Reading the interface of a minibinder against ribosomal protein bS6

The target is bS6 from Bacteroidota, a protein of the small ribosomal subunit. Its site spans the face of a beta sheet, neighboring loops and a helix, and mixes hydrophobic side chains with charged ones.

Target sequence: MVKHYETVFILTPVLSEEQAKETVKKYKEFLEQNGAQNIYEEFWGLRKLAYPIQKKTTGFYHLFQYETERNDLVSLLELNFRRDERVMRYLTVKLDKYGIEWNEKRKKQQAENKNKEKNKIEL

The starting binder has 67 residues and meets the site mainly through its first and third helices. Its sequence is: QEELKSLFELIKIYAEYRYKGFKNYSVFKNLIEKFLEIVEEDEEADDDRAIEKFTKLLKLFDKLAFQ

The predicted pose of the binder on its target:
Amino acid sequence: MVKHYETVFILTPVLSEEQAKETVKKYKEFLEQNGAQNIYEEFWGLRKLAYPIQKKTTGFYHLFQYETERNDLVSLLELNFRRDERVMRYLTVKLDKYGIEWNEKRKKQQAENKNKEKNKIEL
Amino acid sequence: QEELKSLFELIKIYAEYRYKGFKNYSVFKNLIEKFLEIVEEDEEADDDRAIEKFTKLLKLFDKLAFQ
């Protein structure tokens, strides 16, 4: 049975943006090598933290959406996060049917809103 | 607990990511904030329990946002 997840994680701001992207690439490859499929990602970049983590007030945010048939992929991923000093914090959420469908609806809405905002500068 | 507070940060940012464009986002935001207050007051709360309860709340939001 295929399971659907979203993982958001924060990398230390000590990294350059290029080093952060290299770290993200390592984790994308990790997911691919361990049974993840249909990987979608967003790099949210350096953002302020509402609560300091490890005395840092900023961090690089990255999002993966992925699918897997493995029951233990998330546990393995999060174990690697815990052992990686570059990763300050992480959160994984399992999606159901509505979560998957909401993601598709939201992506379509974002595309439509960009077109409307481009053509509609009025009110 | 410092670990829970950092999780709250991620929950807030993640909820904003998923729902900010939804017309009832202010209601979802308020419910998230109330949820976090409840978890903060629960001395037995840990990451796994908080995430499990958050996931249930998220499933309700996704169902409402999809329709």

All structures and all gains or losses in binding described here come from computation, with no measurement to confirm them. Each mutant is made from and compared with the current lead, initially the starting binder.

What does S6A + E16H do in the binder's first helix?

Prediction: The pair is computed to be neutral, so the lead stays. Ala6 still lies against target Ile53 and Arg89 but lacks the serine's hydrogen bond to Arg89. Glu16 only grazes target Arg47, and His16 finds no stable partner. Neither original side chain appears essential.

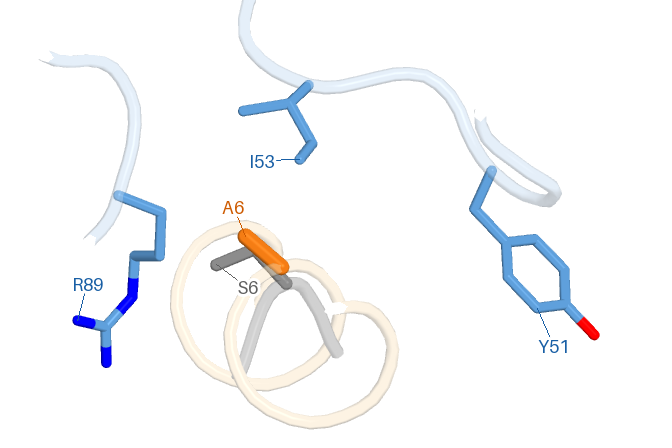
S6A near target Tyr51, Ile53 and Arg89, with the old side chain gray, the new one orange and target residues blue. Dashes in these pictures mark polar contacts in a single prediction; the description keeps to bonds found in a majority of the models.

How does E2L + R18Y, in the same helix, fare?

Prediction: It is computed to be strongly unfavorable, and no reliable binding arrangement emerges. In the lead, Glu2 rests on target Tyr51, while Arg18 forms a salt bridge with target Glu6 and hydrogen bonds with Gly99, Trp102 and Asn103. Tyrosine cannot supply that charge, making position 18 the likelier cause, though the changes are not separated.

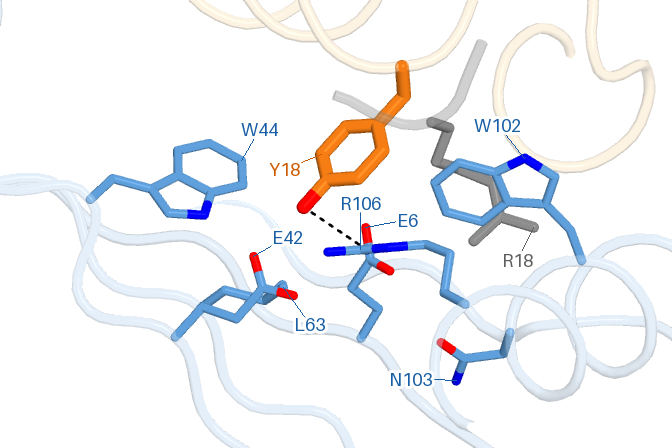
R18Y with target Glu6, Trp102, Asn103 and Arg106.

What follows from I13W, midway along the first helix?

Prediction: This change is computed to be unfavorable. Trp13 keeps the isoleucine's contacts with target Trp44 and Tyr61 and adds Arg47, but binder Phe54 leaves target Val93. The large ring may shift the binder's seating.

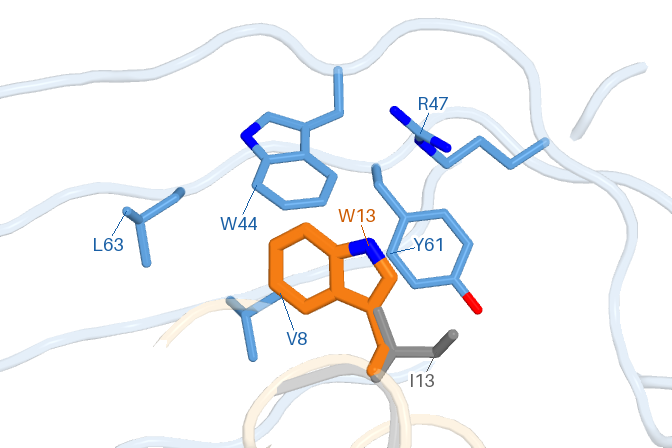
I13W beside target Trp44, Arg47 and Tyr61.

And L10N, one turn earlier?

Prediction: The computed effect is strongly unfavorable. Leu10 nestles among target Val8, Ile10, Tyr61, Arg89, Tyr90 and Leu91, whereas Asn10 touches only Ile10. A polar amide is probably a poor match for this largely hydrophobic patch of sheet.

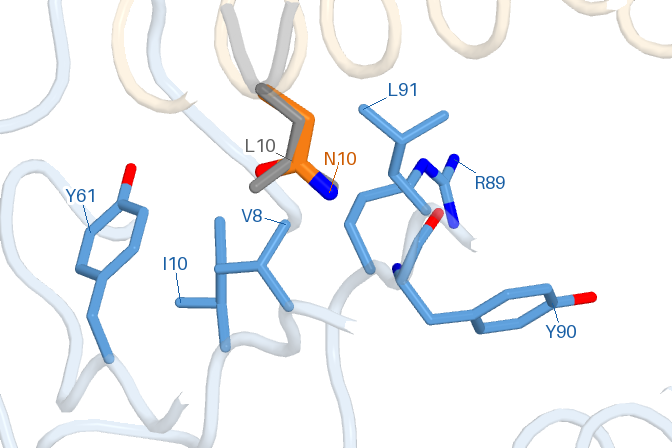
L10N among target Val8, Ile10, Tyr61 and Leu91.

What happens with K63F + A65F in the third helix?

Prediction: Together they are computed to be unfavorable. Phe63 meets target Tyr98 as the lysine does. Phe65 stays on target Trp102, but the backbone hydrogen bond from position 65 to target Lys105 disappears. Binder Phe22 and Phe66 gain contacts, evidently without compensating.

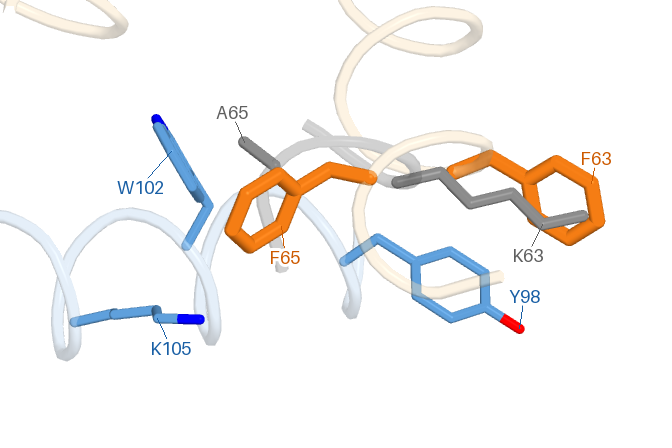
A65F and K63F near target Tyr98, Trp102 and Lys105.

How does L10F + K63Y compare with the lead?

Prediction: This mutant is computed to be unfavorable. Both new rings retain their predecessors' partners, but binder Tyr17 loses its hydrogen bond to target Glu6, and binder Phe54 loses target Val93. Extra bulk may displace the helices, although neither change can be blamed alone.

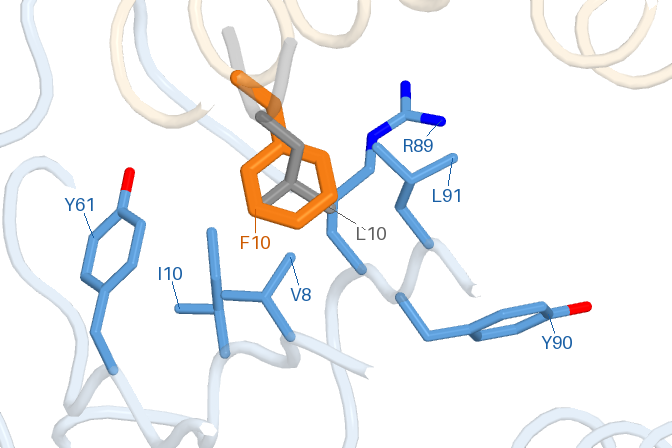
L10F among target Val8, Ile10, Tyr61 and Leu91.

What of R18A + F22L, in the first helix and the following loop?

Prediction: The combination is computed to be strongly unfavorable, with no dependable model of the complex. Alanine removes the Arg18 side chain that links target Glu6 to the target helix, and leucine replaces a ring that lies against target Trp102. Either loss could matter.

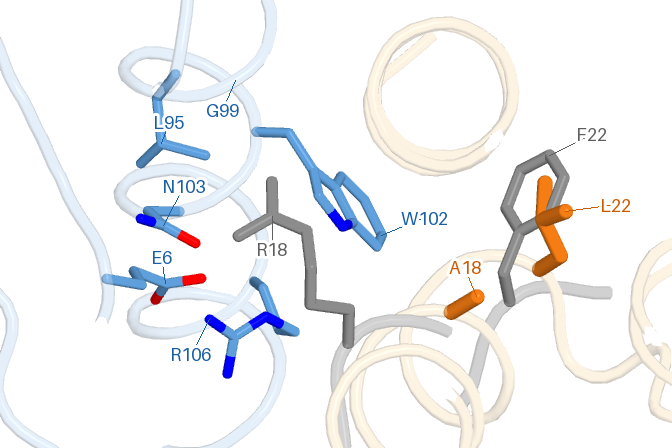
R18A and F22L, laid onto the lead's pose, near target Glu6, Trp102 and Asn103.

What does L10W do on its own?

Prediction: It is computed to be strongly unfavorable. Trp10 reaches most of the leucine's partners and adds target Phe9, but binder positions 6, 7 and 10 all lose their packing against target Arg89. The patch seems to select for size as well as hydrophobicity.

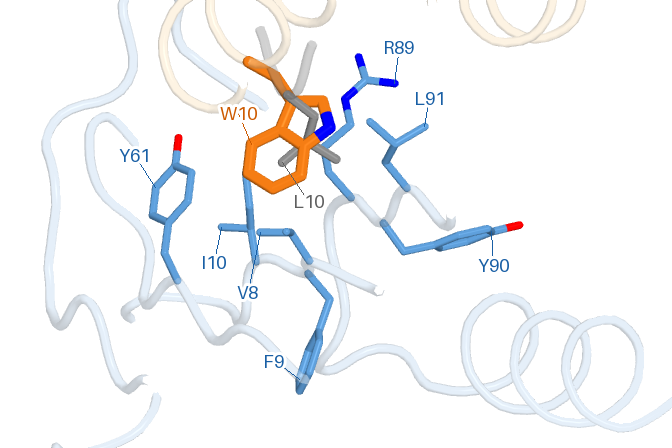
L10W with target Phe9, Ile10, Arg89 and Leu91.

Where does F22Y + D62Q, in the loop and third helix, leave the design?

Prediction: The outcome is computed to be strongly unfavorable. Gln62 keeps target Tyr98 and Gly99 and removes a negative charge close to target Asp96, which would ordinarily help. However, Tyr22 no longer holds target Trp102, and binder Phe54 and Lys59 lose target Val93 and Asp96, respectively. The responsible change is unclear.

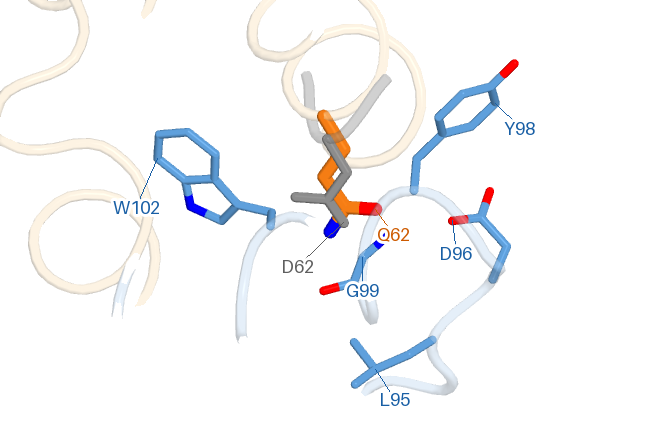
D62Q near target Asp96, Tyr98 and Gly99.

How does the third helix respond to L58M?

Prediction: The change is computed to make essentially no difference. Methionine lies against target Val93 just as leucine does, suggesting that either medium-sized hydrophobic side chain serves.

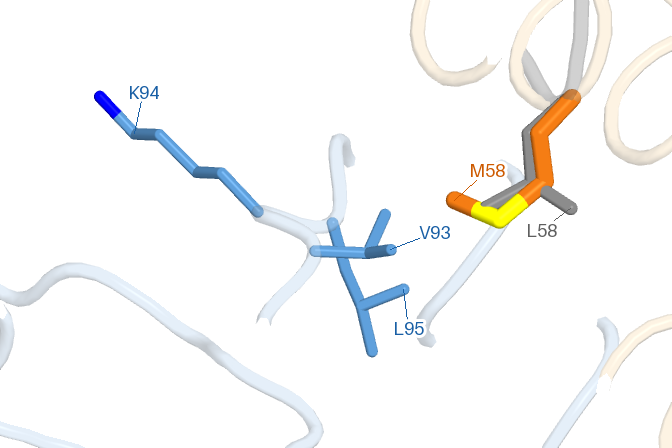
L58M beside target Val93.

What about F66V, near the end of that helix?

Prediction: This change is computed to be favorable, and the mutant becomes the current lead. Val66 keeps the contacts with target Tyr98 and Glu101, adds Trp102, and hydrogen bonds through its backbone to target Lys105. A smaller side chain may let the binder's end settle closer to the target helix.

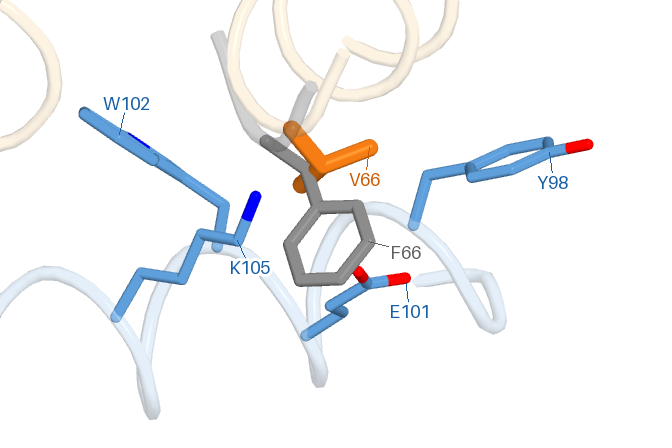
F66V with target Tyr98, Glu101, Trp102 and Lys105.

With Val66 carried forward, what does K12F + R18L do in the first helix?

Prediction: The pair is computed to be strongly unfavorable, and its placement on the target is unresolved. Lys12 has no lasting target contact, whereas leucine cannot reproduce the salt bridge or side-chain hydrogen bonds of Arg18. Tyrosine, alanine and leucine at 18 all accompany this outcome, which implicates the arginine, although each comes with another change.

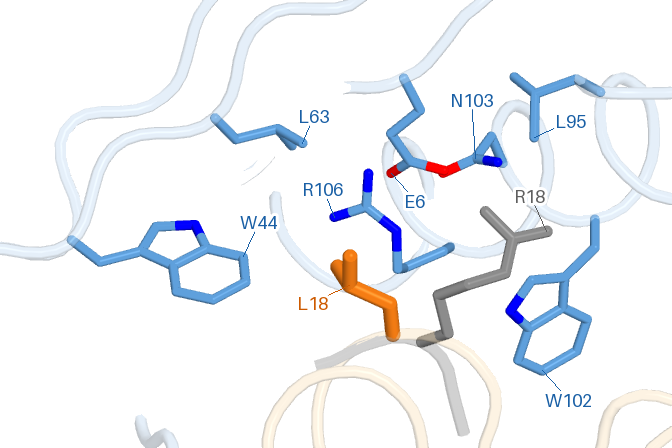
R18L near target Glu6, Trp102, Asn103 and Arg106.

How does Y17R, at the neighboring position, turn out?

Prediction: It is computed to be neutral and is not kept. Tyr17 hydrogen bonds to target Glu6 and Gln65 and lies against Trp44, Leu63 and Arg106. Arg17 retains Trp44 and forms a salt bridge with target Glu42, but brings positive charge near Arg106. Gains and losses plausibly cancel.

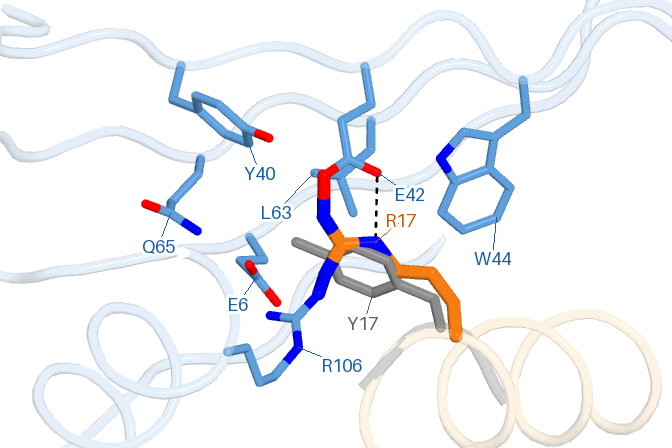
Y17R with target Glu42, Trp44, Gln65 and Arg106.

What comes of L10W + Y19D in the first helix?

Prediction: This mutant is computed to be strongly unfavorable and has no trustworthy bound position. Trp10 is already costly alone, and aspartate replaces a ring that rests on target Trp102. That may add to the damage, but its share is unknown.

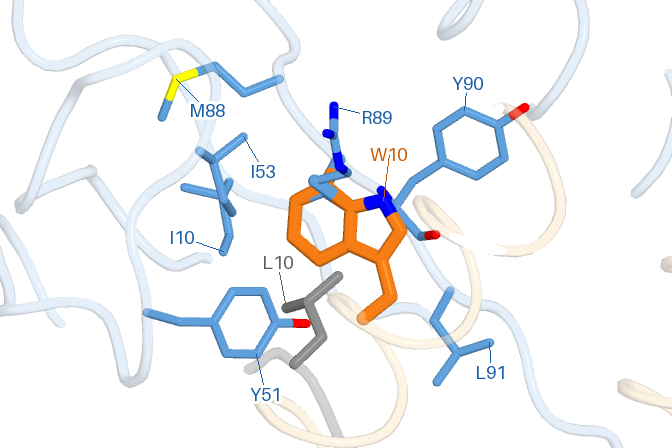
L10W near target Ile10, Arg89, Tyr90 and Leu91.

What is the effect of E16D, also in the first helix?

Prediction: The computed effect is negligible. Neither acid engages the target consistently. Binder Tyr17 loses its hydrogen bond to target Glu6 with no evident cost, so that bond appears dispensable.

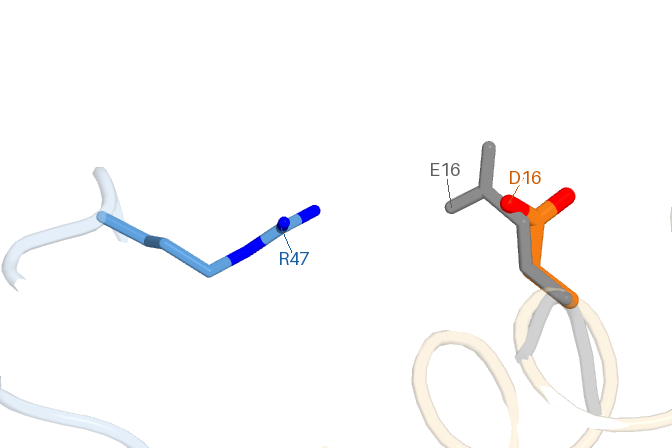
E16D near target Arg47.

How does E9D + D62N, spanning the first and third helices, perform?

Prediction: The pair is computed to be favorable, and both changes join Val66 in the current lead. Asp9 keeps the packing on target Leu49 and Ala50 and the hydrogen bond to the Ala50 backbone, while trading a bond to target Tyr61 for one to the Tyr51 backbone. Asn62 replaces a like-charge encounter with target Asp96 by a hydrogen bond. Either could contribute. Since Gln62 also removes that charge, in a mutant that fares poorly, neutralization alone is no guarantee.

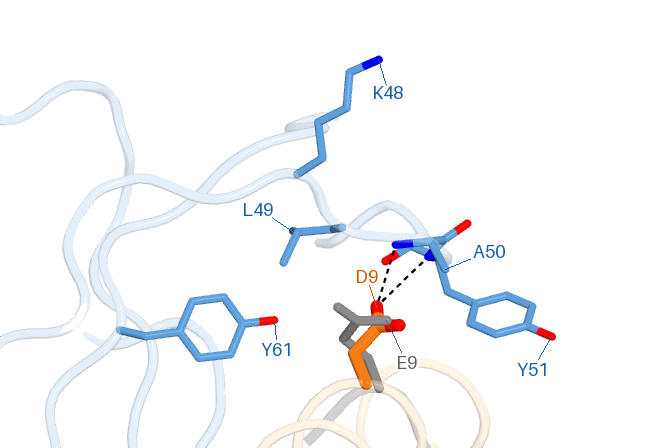
E9D with target Leu49, Ala50, Tyr51 and Tyr61.

What does D9I do to this lead?

Prediction: It is computed to be neutral, so Asp9 remains. Ile9 gives up the hydrogen bonds to the target loop's backbone and leans on target Tyr51 and Ile53. The loop seems to accept either polar or hydrophobic contact.

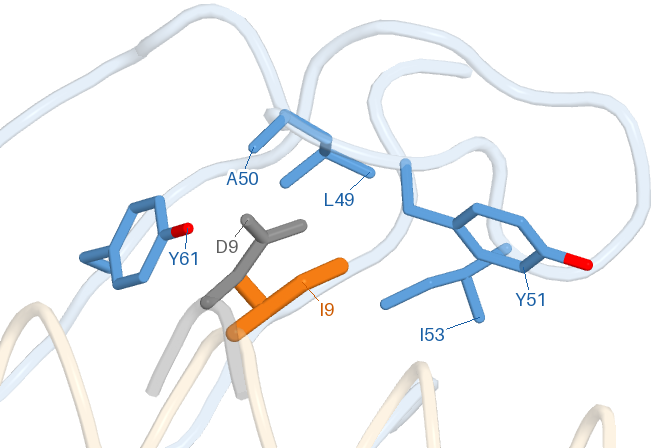
D9I beside target Ala50, Tyr51 and Ile53.

And L7M, early in the first helix?

Prediction: This change is computed to be unfavorable. Leu7 touches target Arg89 and Leu91, but Met7 keeps only Arg89, and binder Asp9 loses its bond to the target Tyr51 backbone. Leucine's branched shape may fit better here.

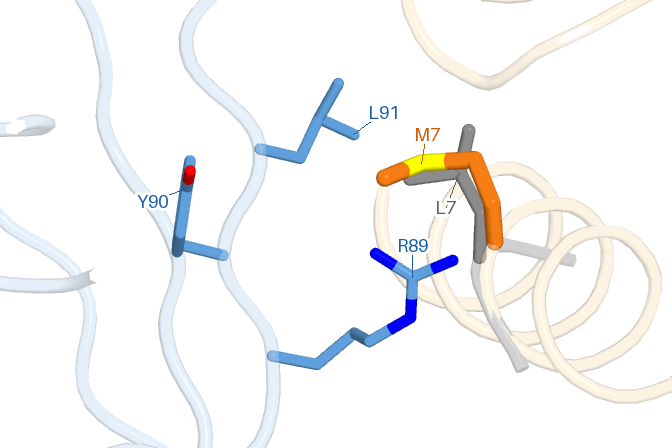
L7M with target Arg89 and Leu91.

What happens with L7E at the same position?

Prediction: The result is computed to be strongly unfavorable. Glu7 merely brushes target Arg89 and Tyr90, forming no salt bridge. Arg89 also loses its salt bridge with binder Asp47 and its hydrogen bond to the binder Glu3 backbone. Hydrophobic fit apparently matters more here than an opposite charge nearby.

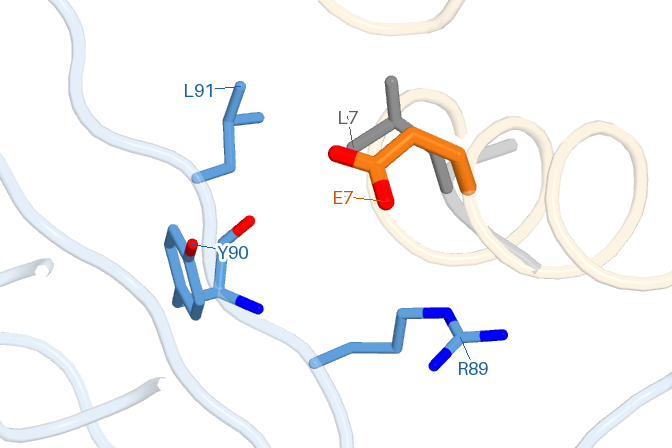
L7E near target Arg89, Tyr90 and Leu91.

The best design overall carries E9D + D62N + F66V. It is computed to be much more favorable than the starting binder, with a confidently modelled interface.

Final sequence: QEELKSLFDLIKIYAEYRYKGFKNYSVFKNLIEKFLEIVEEDEEADDDRAIEKFTKLLKLFNKLAVQ

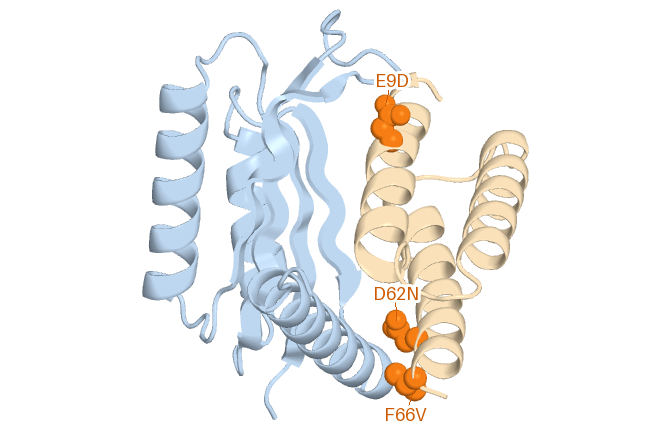
The final complex, with the target pale blue, the binder pale orange and side chains that differ from the start as orange spheres.

For this target, the predictions favor leucine at binder positions 7 and 10 and isoleucine at 13, fitted against the sheet around target Leu91, Tyr61 and Trp44. They favor keeping Arg18 between target Glu6 and the target helix. Binder Tyr14 and Phe54 against the sheet, Asp47 paired with target Arg89, and Tyr19 and Phe22 on target Trp102 complete the core contacts, though none is tested alone. Toward the binder's end, the predictions favor a compact valine at 66 and, together with Asp9, an uncharged asparagine at 62 facing target Asp96. Positions 6, 9, 16, 17 and 58 tolerate the alternatives tried. They disfavor polar side chains at 7 or 10, methionine at 7, tryptophan at 10 or 13, added rings at 63 and 65 together, and every mutant that gives up Arg18.